# Substitutions in a minibinder against Ribonuclease 3

The target was Ribonuclease 3 from Lactobacillus acidophilus.

Target sequence: MVSTKFLNKLKNEYNIEFNNEKLLEEAFTHSSYSNEHPDDGIRDYEKLEFLGDAVLELAVSNYLYRHYPKLNEGELTRLRSNIVRTEGFSEFAIECGFQKEIHLGNGEEKAGARNRKTLLEDVFEAFNGALFLDQGMPAVERFLHLTVYPLIAKGEFDDSRDYKTDLQELLQQNGPVNIEYSVISESQLPSHFVVELKINDQVQTQGEGHNKKAAEQQAAKAALQKFE

Starting binder sequence: GDYEVFYNPESKVFWIEYGDSVEIYGYQPSEDSYQVYFRYDGRAYELKVNSSDIEEVVRAAVEKLEEVMQ

The predicted pose of the binder on its target:
Amino acid sequence: MVSTKFLNKLKNEYNIEFNNEKLLEEAFTHSSYSNEHPDDGIRDYEKLEFLGDAVLELAVSNYLYRHYPKLNEGELTRLRSNIVRTEGFSEFAIECGFQKEIHLGNGEEKAGARNRKTLLEDVFEAFNGALFLDQGMPAVERFLHLTVYPLIAKGEFDDSRDYKTDLQELLQQNGPVNIEYSVISESQLPSHFVVELKINDQVQTQGEGHNKKAAEQQAAKAALQKFE
Amino acid sequence: GDYEVFYNPESKVFWIEYGDSVEIYGYQPSEDSYQVYFRYDGRAYELKVNSSDIEEVVRAAVEKLEEVMQ
């Protein structure tokens, strides 16, 4: 059973109170725990994860479709992939307090599974599968508006492929290369940055974004396109 | 002032950094309204603002936060 402190966190910080707390318990049960407790009749989270994967895929797809009309299908697919990958959902699992509530078998605990990103992602998906079964898509959507969607809007996933690193690796295959990003235009309300990319003191590309990091990634992306 | 407003023109989402620790997030689910979310003092708040004017929505959001802070 999850802690009372966690139930209070869900209620106060995320406006979630489960009607069926057995679903919530199941979402936090790893198979290693259920295997060590065969007589307890405790189900692991795997079926909830299966359902939650589909639920989150749909919710994120719908959000991106509605809010990013300038992106083509390939760009939408890539952005969705970045959002639903381990790194994104694992960070949300930690912030929401899920990590501490996971029931692990003794071997998995000693192996450090509680900190494993793939496990944290699985539990994030299982939680949303459970929430969907308990309260439907509207509850999942409200939860995502408090967690995932704000970070999408801020551009945290816009350049999940690290174009800056990819460019550096490509250009440095034959030795050191000087790569510089400089802000050449900046405004507030709305926040907007234009970044210029130089390679060995020669201007190559520009990129734009709502923050400096996003603009730099766009400049690097454009440069990669020139060299491919 | 006490806060900065950010707007993503592609998604038409705004967020507000109020002081050092409070962030307000808003998005437009329909042509004539915004949904606004924030967390303060361990609690989540939601607000619907029936307006297409983002400056009006921002004012309503900040007023709600300041009301809660009292």

Every structure and every effect on binding described here was predicted by computation, not measured.

## 1. F6D and V13L

F6D with V13L was probably a neutral change for predicted binding. In the parent, the best design so far, F6 on strand 1 lay against target S191, and V13 on strand 2 against target A153. The new design could not be placed reliably on the target, so its contacts explained nothing. Neither substitution was kept.

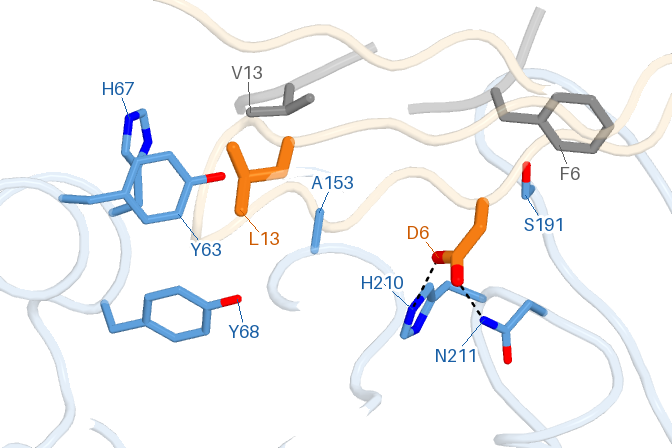
F6D and V13L, with old side chains gray, new ones orange and target residues blue, including H67, A153 and S191. Only one of the repeated predictions is pictured each time, with dashes for its possible hydrogen bonds; the discussion ignores those that don't recur across predictions.

## 2. N8D and V13L

When N8D and V13L were tried together, modelled binding dropped. Binder N8, on strand 1, had hydrogen-bonded to the backbone of target A153. Aspartate lacks the donor group of asparagine and adds a negative charge, either of which may have hurt, but the new binding geometry was too uncertain to tell. The parent was retained.

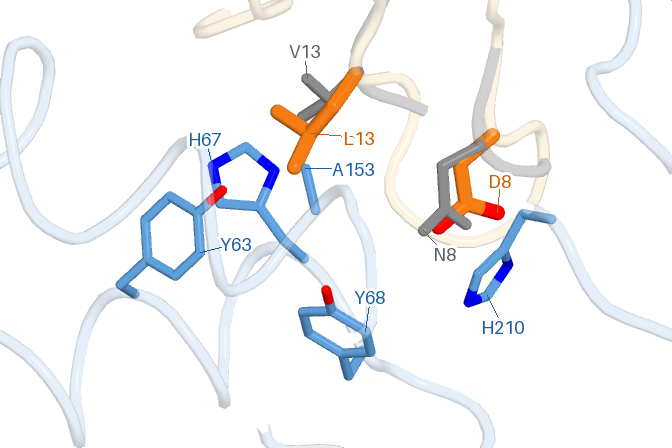
N8D and V13L with target Y63, H67, Y68, A153 and H210.

## 3. V13L

With V13L alone, the binder was predicted to track the parent closely. The longer leucine kept target A153 and also reached target Y63, H67 and Y68. However, binder S11 and Y27 each lost a hydrogen bond, which perhaps cancelled the extra packing. Valine stayed.

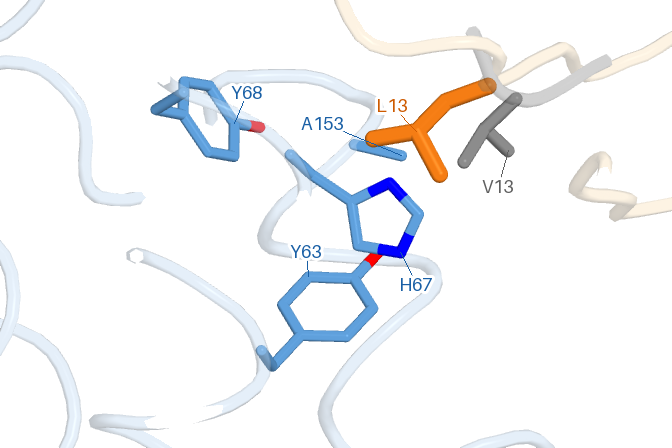
V13L with target Y63, H67, Y68 and A153.

## 4. Y25S and A44K

Y25S with A44K probably made a worse binder, by prediction. Binder Y25, on strand 3, had hydrogen-bonded to target Y63 and rested on target Y149 and P150. Binder A44, on strand 5, had paired backbones with target N12 while touching target E13 and L146.

No dependable arrangement emerged for this design. Removing a ring or crowding a snug site could each have been responsible, and both substitutions were discarded.

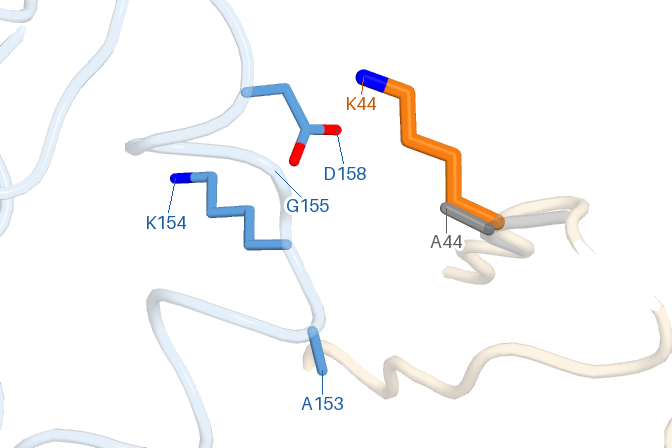
A44K with target A153, K154, G155 and D158, the old binder overlaid on the new pose.

## 5. Y27H

Y27H was tried, and computed binding held steady. On strand 3, histidine preserved the packing against target H67 and H145 but lost the tyrosine's hydrogen bond to the latter. This suggested that a smaller ring could serve here and that the bond was dispensable. The parent kept its tyrosine.

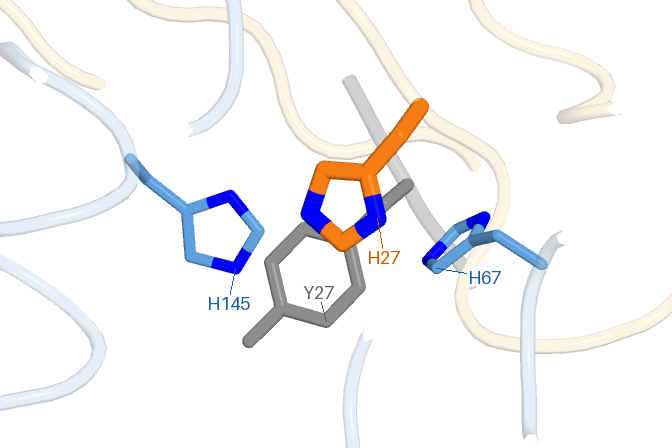
Y27H with target H67 and H145.

## 6. N8Q and V13W

With N8Q and V13W included, the binder was expected to match the parent. Binder Q8 only grazed target A153, giving up the hydrogen bond, while the large W13 ring reached target H67 as well as A153. Binder E10 also gained a salt bridge to target K70. Gains and losses may have balanced, and neither substitution went forward.

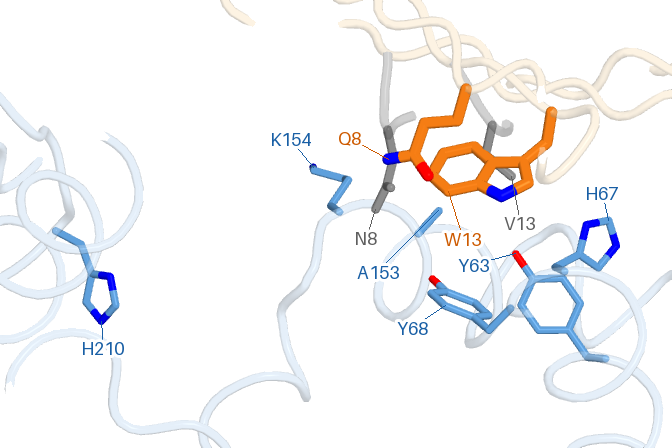
N8Q and V13W with target residues including H67, Y68, A153 and K154.

## 7. Y25F and G42K

Y25F with G42K probably made a far better binder, according to the model. Lacking a hydroxyl, binder F25 lost the hydrogen bond to target Y63 and settled against target P150, A153 and K154. The binder shifted, and its Y27 gained packing against target Y63 and Y149.

In a binder loop, K42 leaned on target E13, which glycine had only brushed. This design alone could not apportion the credit. It became the parent, carrying both substitutions.

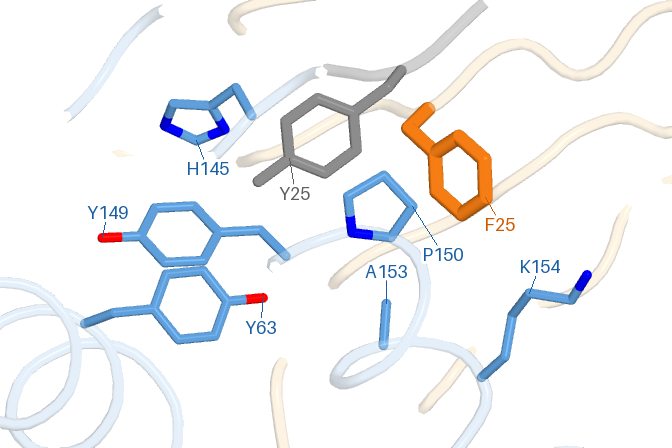
Y25F with target Y63, H145, Y149, P150, A153 and K154.

## 8. A44W

When A44W was tried, predicted binding fell sharply. Binder A44 had fitted against target E13 and L146, with its backbone hydrogen-bonded to that of target N12. So close an approach probably left no room for tryptophan, although the design gave no trustworthy pose to confirm this. Alanine was retained.

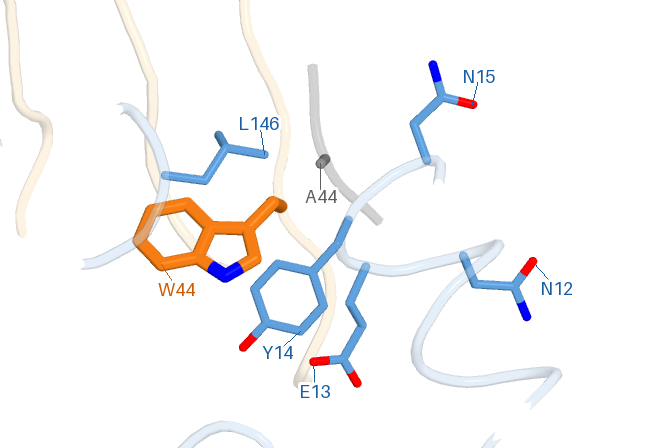
A44W with target N12, E13, Y14, N15 and L146.

## 9. W15I

With W15I included, the binder was predicted to underperform the parent. Isoleucine on strand 2 still touched target A153 and K154, but the binder shifted: its V13 left target A153, and its E10 and S11 left target Y68. The broad tryptophan ring may have seated these neighbours better than a compact, branched side chain could. The substitution was dropped.

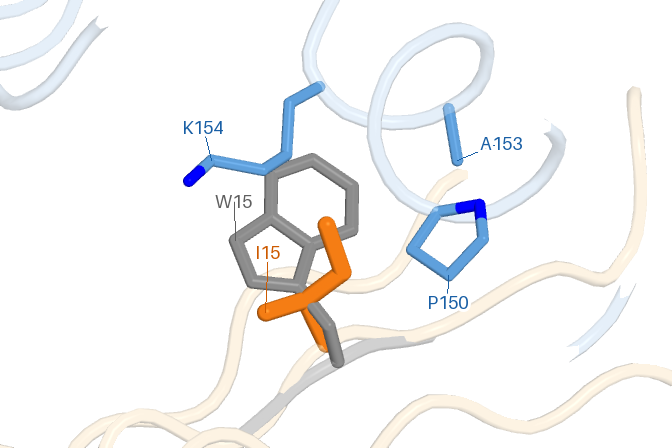
W15I with target P150, A153 and K154, the old binder overlaid on the new pose.

## 10. E23V

E23V was tried, and modelled binding stayed about level. Binder E23, on strand 3, had formed a salt bridge with target K154, whereas valine found no lasting partner. Surface salt bridges often contribute little because water competes for both charges, though new packing elsewhere may also have compensated. The parent was unchanged.

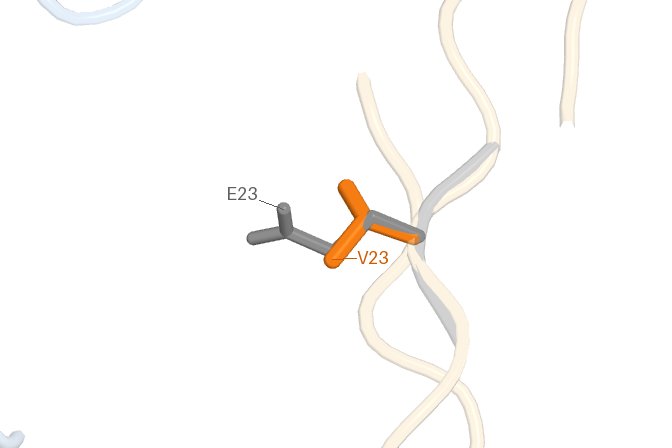
E23V, the old binder overlaid on the new pose, with no target residue near enough to draw.

## 11. F25Y

F25Y probably made a far worse binder, by computation. The restored tyrosine hydrogen-bonded to target Y63 and H145, but its ring left target A153 and K154 and the binder shifted. Those bonds apparently did not repay the cost of burying a polar group and altering the fit.

Because binder K42 remained, this reversal isolated position 25 and pointed to phenylalanine as the main source of the gain in design 7. F25 stayed.

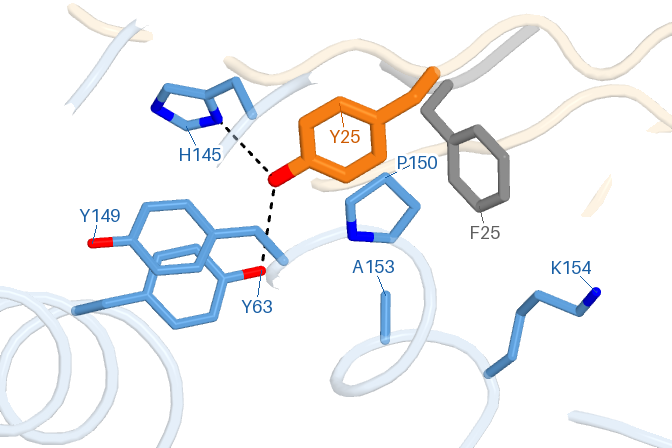
F25Y with target Y63, H145, Y149, P150, A153 and K154.

## 12. S11K and W15I

When S11K and W15I were tried together, computed binding declined. In the loop after strand 1, lysine merely reproduced serine's contacts: a backbone hydrogen bond to target H67 and packing against target H67 and Y68. Binder I15 kept target A153 and K154, but the pose shifted and binder V13 again left target A153. The resemblance to design 9 cast suspicion on W15I. The pair was rejected.

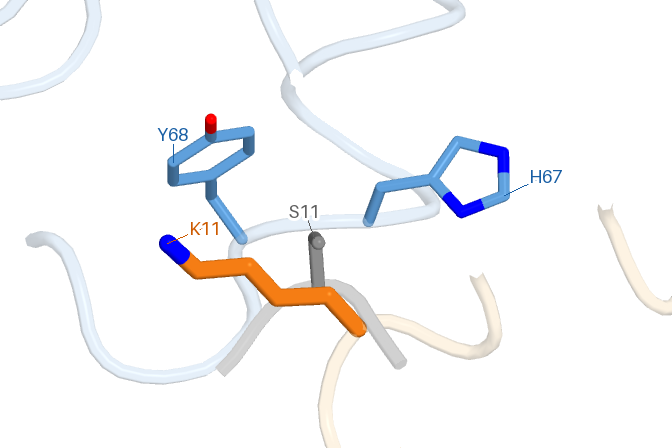
S11K with target H67 and Y68.

## 13. S11K

With S11K alone, the binder was predicted to outbind the parent by a wide margin. Binder K11 kept serine's contacts and added a salt bridge to target D158, while neighbouring binder E10 traded target Y68 for a salt bridge with target K70.

The loop now offered complementary charges to both sites, a plausible reason for the gain. The bridge to target D158 had been absent in design 12, suggesting that it depended on the pose supported by binder W15. This design became the parent.

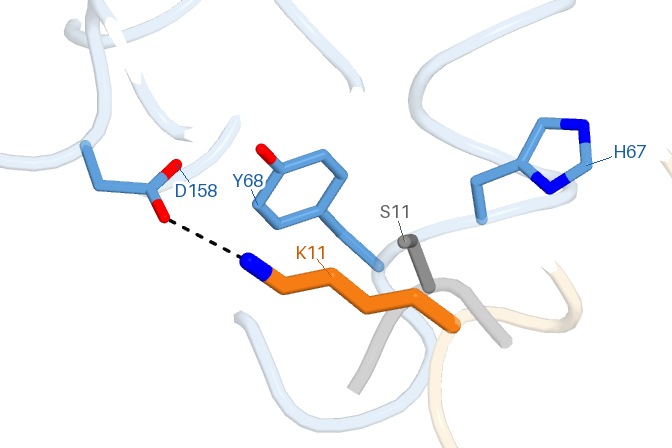
S11K with target H67, Y68 and D158.

## 14. P29A and K42G

P29A with K42G probably made a better binder, in the model. On strand 3, P29 had scarcely reached target R66, and alanine made no consistent contact. Restoring glycine at binder position 42 gave up the packing against target E13. Elsewhere, binder Y37 gained a hydrogen bond to target H145.

The local contacts did not explain the improvement, and neither substitution was tested alone. Both passed into the new parent.

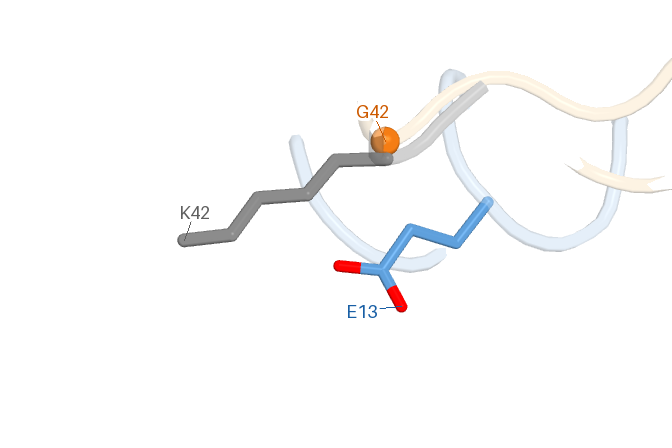
K42G with target E13.

## 15. K11S

K11S was tried, and predicted binding dropped steeply. Serine held on to target H67 and Y68 but could not form the salt bridge with target D158. Binder Y27 also lost packing against target Y63 and Y149, and binder Y37 lost its new hydrogen bond. This reversal supported the reading that lysine's reach and charge mattered, and K11 was retained.

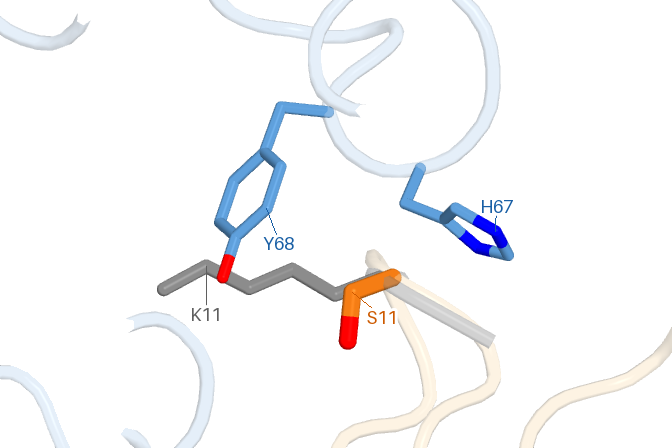
K11S with target H67 and Y68, the old binder overlaid on the new pose.

## What this target wanted from a binder

Design 14 was the best overall. It differed from the start by S11K, Y25F and P29A, and was predicted to bind far better, with a confidently modelled interface.

Final binder sequence: GDYEVFYNPEKKVFWIEYGDSVEIFGYQASEDSYQVYFRYDGRAYELKVNSSDIEEVVRAAVEKLEEVMQ

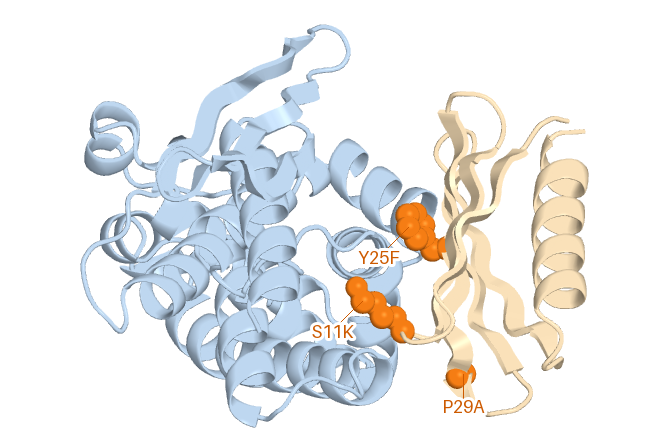
The final complex, with the target pale blue, the binder pale orange and the side chains of S11K, Y25F and P29A as orange spheres.

The predictions favored an aromatic centre on the binder's sheet. Phenylalanine at position 25 lay against target P150 and K154, tryptophan at 15 against target A153 and K154, and a ring at 27 against target H67 and H145. In the nearby loop, they strongly favored lysine at 11, within reach of target D158, accompanied by binder E10 paired with target K70.

On strand 5, they favored a small side chain at 44, where the backbone paired with target N12. Binder Y37 met target H145 and L146, binder R39 formed salt bridges with target E13 and E95, and binder E46 formed one with target R142, but these three positions were never varied.

The predictions argued against a hydroxyl on the ring at binder position 25, isoleucine at 15, serine at 11 and bulk at 44. Enlarging binder V13 or removing the charge of binder E23 made little computed difference. Added contacts alone were a poor guide: they seemed to help only when the rest of the binder stayed well seated.